Student: The target is an AraC effector-binding domain-containing protein from Bacillota, possibly just one domain of it. Where does our 92-residue minibinder sit?

Target: MDYKIIEKDSFTVMGASKTFKYDSAKTEIPKFWLEVHQPEKKKGVCGMYGISIDESMGSDEFEYLIADNYNPAAEIPEGFVTKVIPAYTWAVFACRGGMPRSLQDVNKKIFSEWLPNSKDYEIAAGYNIEMYSDPAKYTKGIQDEKYYSEIWIPVKKK

Starting binder: SPLYEIYMNLSEEIKKILKDFIKKLLEENGVKSSDELDEPPQKKFALFAKKLFEENGLVFDYDEDEDFEDNDEAEVIFSFLNDDYIEEKKNQ

Tutor: It covers a largely hydrophobic patch including the target's Pro30, Trp33, Leu34, Pro100, Tyr132 and Ile142, alongside positively charged Lys26, Lys31 and Arg101. All structures and effects here come from comparing computer predictions, with nothing measured.

Student: The binder's Phe80, in helix 4, rests against the target's Pro30, Lys31 and Leu34. What does Phe80→Tyr do?

Tutor: This variant is predicted to bind far more weakly, and it cannot be placed reliably. The added hydroxyl probably suits this greasy patch poorly.

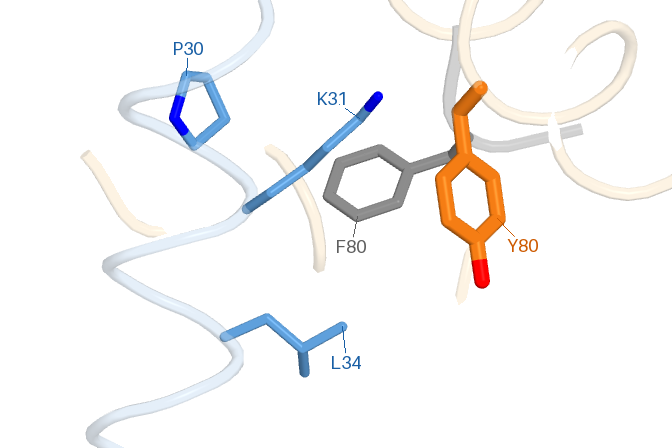
Phe80→Tyr laid onto the earlier design's pose, with the old side chain gray, the new one orange, and target Pro30, Lys31 and Leu34 blue. These views use one predicted model apiece and draw its polar contacts as dashes; the discussion ignores those that don't recur across predictions.

Student: And Asp61→Tyr? This binder loop residue meets target Arg101 through a salt bridge and a backbone hydrogen bond.

Tutor: Predicted binding is much weaker. Tyrosine still lies against Arg101, but both polar links vanish, and contacts with target Pro100 and Gln104 shift. Bulk apparently cannot replace the charge pairing.

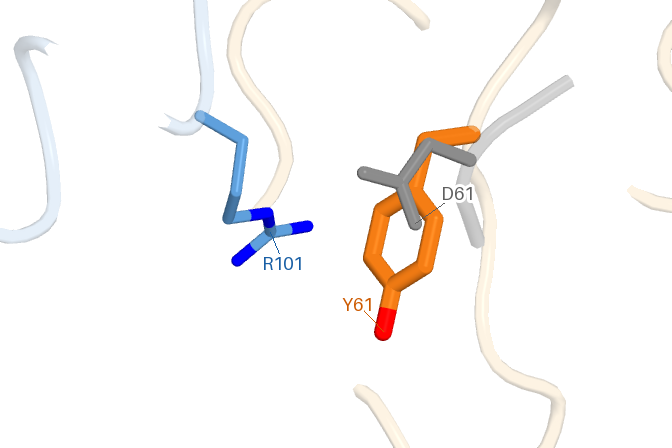
Asp61→Tyr beside target Arg101.

Student: Binder Ser1 makes a backbone hydrogen bond to target Tyr64 and touches Tyr132, while binder Pro2 touches target Tyr132 and Ile142. What about Ser1→Met with Pro2→Leu?

Tutor: Together they are predicted to bind far more weakly. Leu2 additionally reaches target Trp33, while Met1 bonds to Tyr132 instead of Tyr64. Larger residues may displace the binder's tip, though either mutation could be responsible.

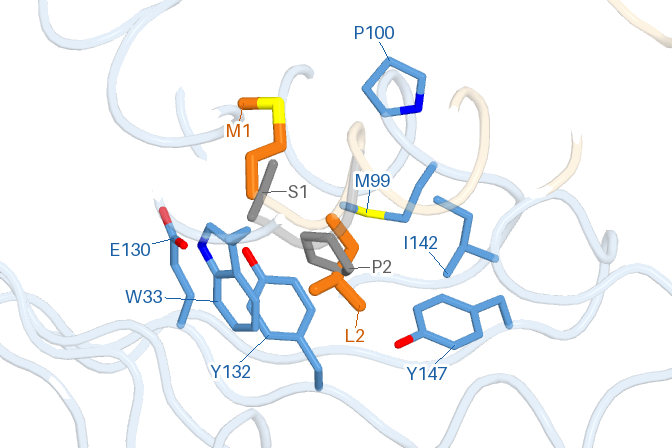
Ser1→Met and Pro2→Leu near target Trp33, Tyr132 and Ile142.

Student: Suppose only the serine by target Tyr64 and Tyr132 changes, as Ser1→Leu.

Tutor: That variant is expected to bind much more weakly, with no dependable placement. Like the methionine variant, it suggests little room for a large side chain here.

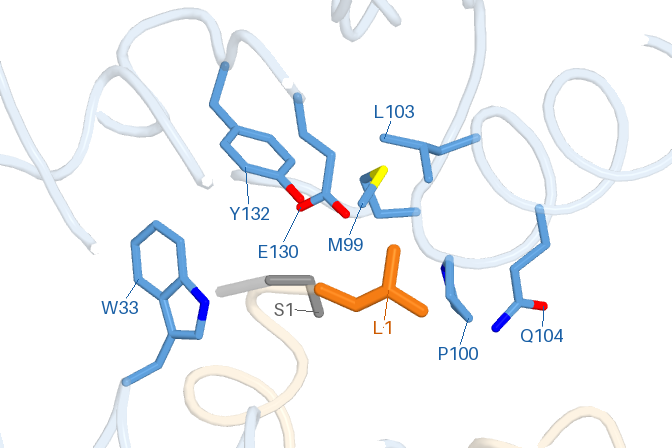
Ser1→Leu amid target Trp33, Met99, Glu130 and Tyr132.

Student: What about Phe80→Asp with Asp83→Glu? The binder's ring contacts target Pro30, Lys31 and Leu34, and its Asp83 forms a salt bridge with that lysine.

Tutor: The prediction is far weaker binding, and the complex's arrangement becomes uncertain. Putting a charge on a hydrophobic patch is a plausible cause, but the longer acid at 83 may contribute.

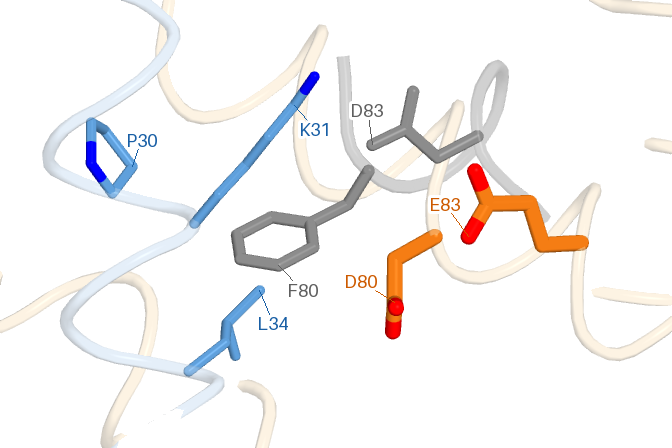
Phe80→Asp and Asp83→Glu facing target Pro30, Lys31 and Leu34.

Student: Binder Asn9 has no steady target contact, and binder Glu75 forms a salt bridge with target Lys26. How does Asn9→Gln with Glu75→Arg fare?

Tutor: It is predicted to bind more tightly and becomes the running best, so both mutations carry forward. Gln9 just grazes target Gln143. Arg75 lies along Lys26 and hydrogen-bonds to its backbone, while binder Ser1 loses contact with target Tyr132. The new bond might outweigh having like charges close together, but neither mutation can be credited alone.

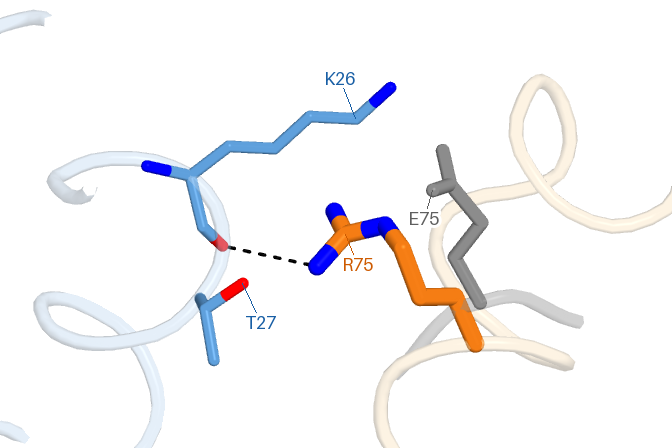
Glu75→Arg beside target Lys26 and Thr27.

Student: In the binder's helix 1, Ile6 sits against target Ile142 and Gln143. What follows from Ile6→Val?

Tutor: Predicted binding is about the same, so the running best keeps isoleucine. The shorter valine only skims those residues, suggesting that isoleucine's extra carbon adds little.

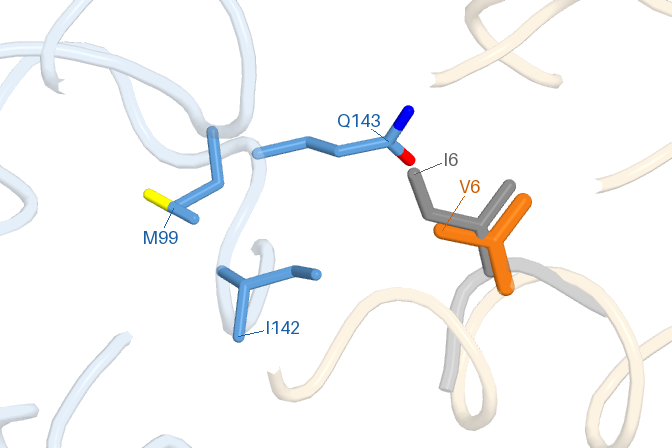
Ile6→Val near target Met99, Ile142 and Gln143.

Student: In the running best, Asp72 touches target Pro100 and Gln104. What about Asp72→Leu?

Tutor: The variant is predicted to bind more weakly. Leucine keeps those contacts, but backbone hydrogen bonds disappear between binder Glu69 and Arg75 and target Lys26, and between binder Asp70 and target Gln104. Aspartate may help position this stretch.

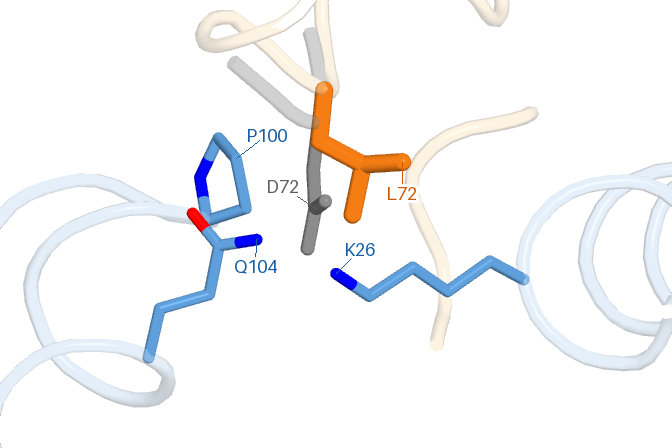
Asp72→Leu with target Lys26, Pro100 and Gln104.

Student: And Pro2→Leu with Arg75→Phe? The proline meets target Tyr132 and Ile142, and the arginine bonds to target Lys26's backbone.

Tutor: Much weaker binding is predicted. Leu2 again reaches target Trp33, and Phe75 leans on target Lys26 and Thr27 without the hydrogen bond. Binder Asp72 gains a salt bridge to Lys26, but contacts with target Pro100, Gln104 and Gln143 are lost. Either proline's rigidity or arginine's bond could be what is missed.

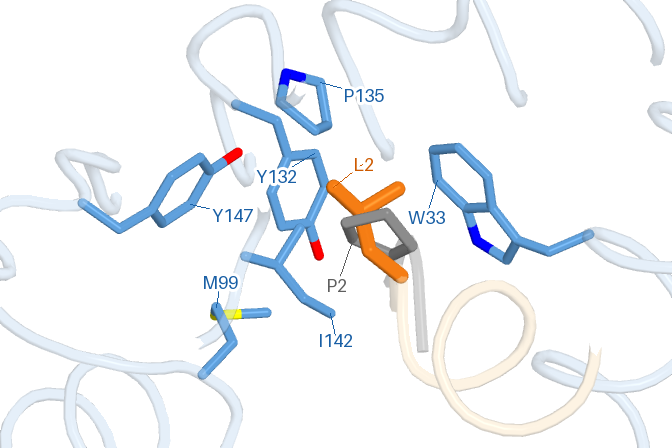
Pro2→Leu among target Trp33, Tyr132 and Ile142.

Student: Binder Tyr4 nestles against target Trp33, Leu34 and His37, hydrogen-bonding to the histidine. What if Tyr4→Lys comes with Arg75→Thr, at the position beside target Lys26?

Tutor: This pair is modelled as binding far more weakly, with no trustworthy structure to inspect. Losing an aromatic ring there is probably costly, although the threonine's share is unknown.

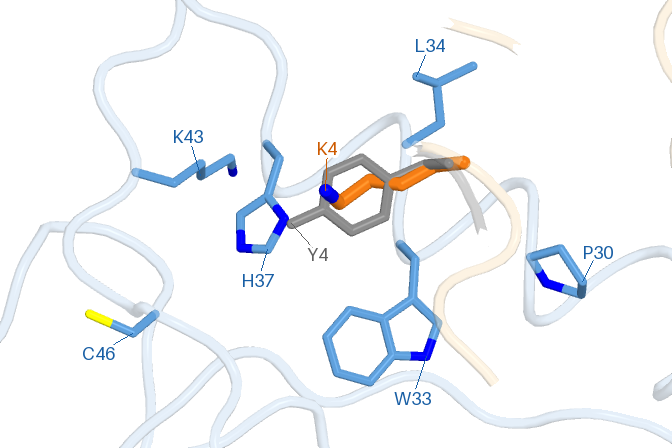
Tyr4→Lys near target Trp33, Leu34 and His37.

Student: Back at the binder's contact with target Ile142 and Gln143, what does Ile6→Leu do?

Tutor: It is predicted to bind more tightly, and Leu6 joins the running best. Leucine touches the same residues, so the contacts don't explain the gain. Perhaps it fits better, or favors the helix more, than beta-branched isoleucine and valine.

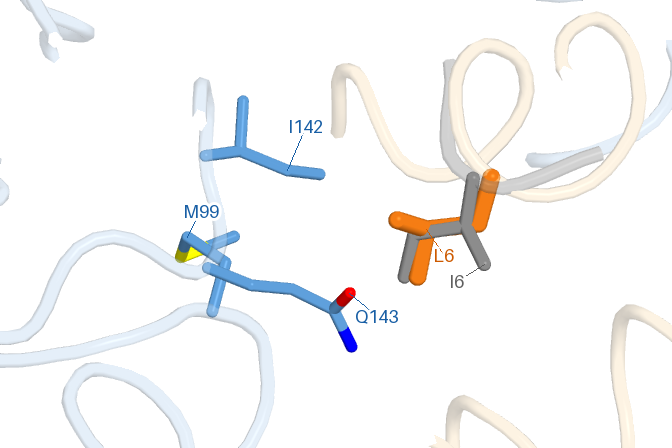
Ile6→Leu near target Met99, Ile142 and Gln143.

Student: How does Phe80→Tyr fare in this running best, where the ring still meets target Pro30, Lys31 and Leu34?

Tutor: It is expected to bind more weakly, so phenylalanine stays. Tyr80 hydrogen-bonds to Pro30's backbone and still touches Pro30 and Leu34, but loses Lys31. The bond may not repay the cost of taking the hydroxyl out of water.

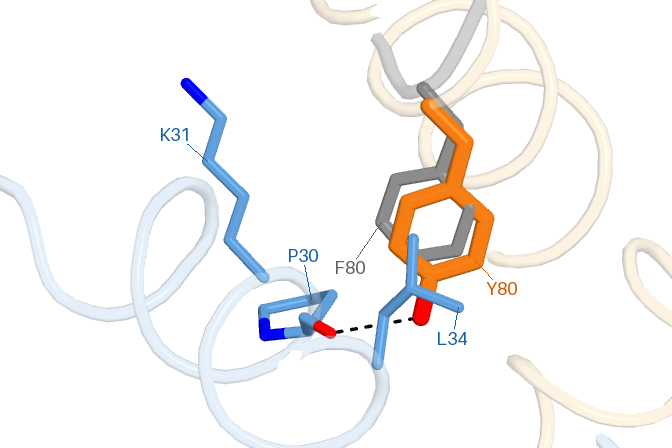
Phe80→Tyr against target Pro30, Lys31 and Leu34.

Student: Binder Glu66 and Asp83 form salt bridges with target Arg101 and Lys31, respectively. What about Glu66→Gln with Asp83→Tyr?

Tutor: Computed binding is far weaker, and the binder's position is unresolved. Both mutations remove a negative charge, so at least one of those bridges probably matters.

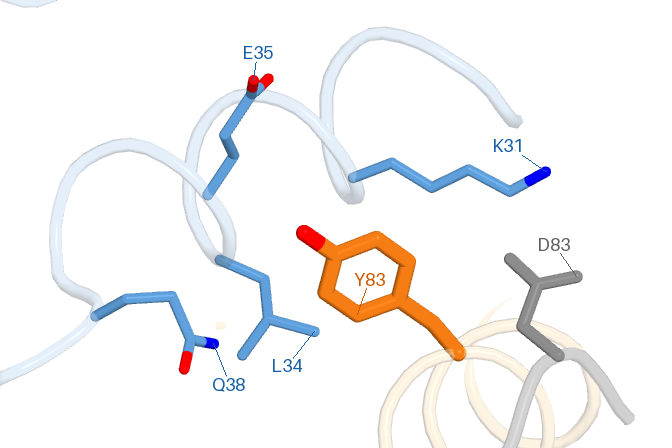
Asp83→Tyr near target Lys31, Leu34, Glu35 and Gln38.

Student: Binder Glu5 touches target Pro135, and binder Arg75 still bonds to target Lys26's backbone. What happens with Glu5→Met and Arg75→Glu?

Tutor: The variant is predicted to bind much more weakly. Met5 keeps Pro135 and adds target Ile142. Binder Glu75 and Asp72 form salt bridges with Lys26, but Asp72 loses a backbone hydrogen bond to target Gln104. Restored charge pairing seems insufficient to offset whatever this combination disturbs.

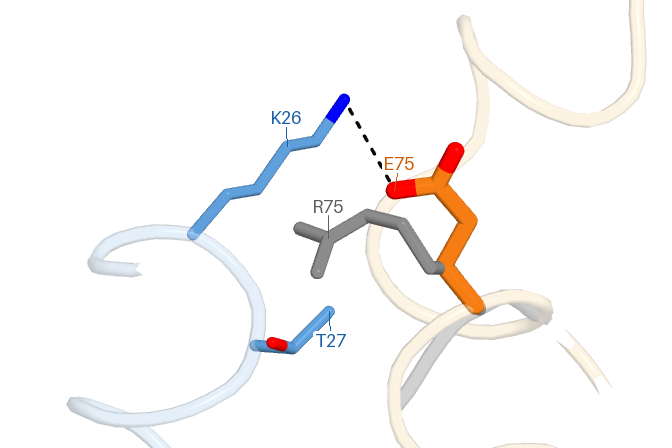
Arg75→Glu beside target Lys26 and Thr27.

Student: And Glu5→Met alone, changing just that contact with target Pro135?

Tutor: Again the prediction is far weaker binding, so methionine could account for the previous result. Met5 leaves Pro135 for target Trp33, Tyr132 and Ile142. Binder Pro2 gains target Met99, but binder Tyr7, Val59 and Asp72 lose links to target Leu34, Gln143 and Gln104, respectively. Reaching toward the hydrophobic patch may pull the binder out of alignment.

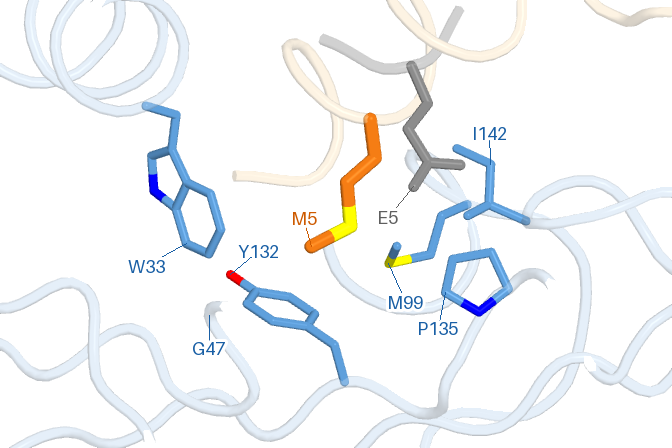
Glu5→Met among target Trp33, Tyr132, Pro135 and Ile142.

Student: Which design comes out best overall?

Tutor: The one carrying Ile6→Leu, Asn9→Gln and Glu75→Arg. It is predicted to bind far more tightly than the start, with a confidently modelled interface.

Final binder: SPLYELYMQLSEEIKKILKDFIKKLLEENGVKSSDELDEPPQKKFALFAKKLFEENGLVFDYDEDEDFEDNDEARVIFSFLNDDYIEEKKNQ

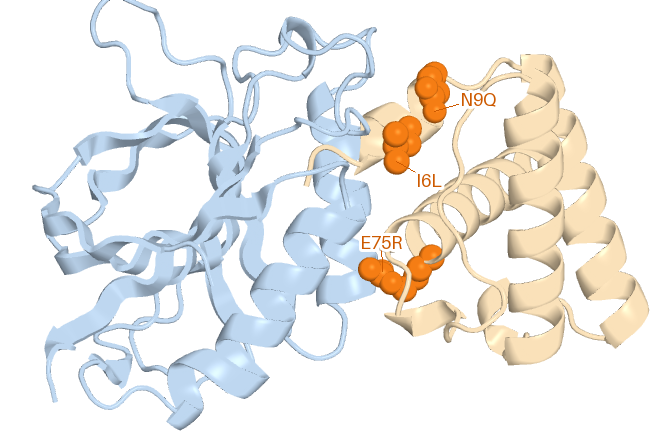
The final complex, with the target pale blue, the binder pale orange, and side chains that differ from the start as orange spheres.

Student: So what does this target want from a binder?

Tutor: The predictions favor well-fitted hydrophobic side chains: Phe80 against target Pro30, Lys31 and Leu34, and Leu6 against target Ile142 and Gln143. They also favor a binder with small Ser1 at its tip, Glu5 by target Pro135, Asp61 paired with target Arg101, and Asp72 by target Gln104.

Support for the binder's Pro2, aromatic Tyr4, acidic Glu66 and Asp83, and Gln9 with Arg75 is less direct, since these change only in pairs. The predictions argue against bulk at the tip, polar groups at position 80, and replacing the interface's acids with hydrophobic residues, even where that creates new contacts.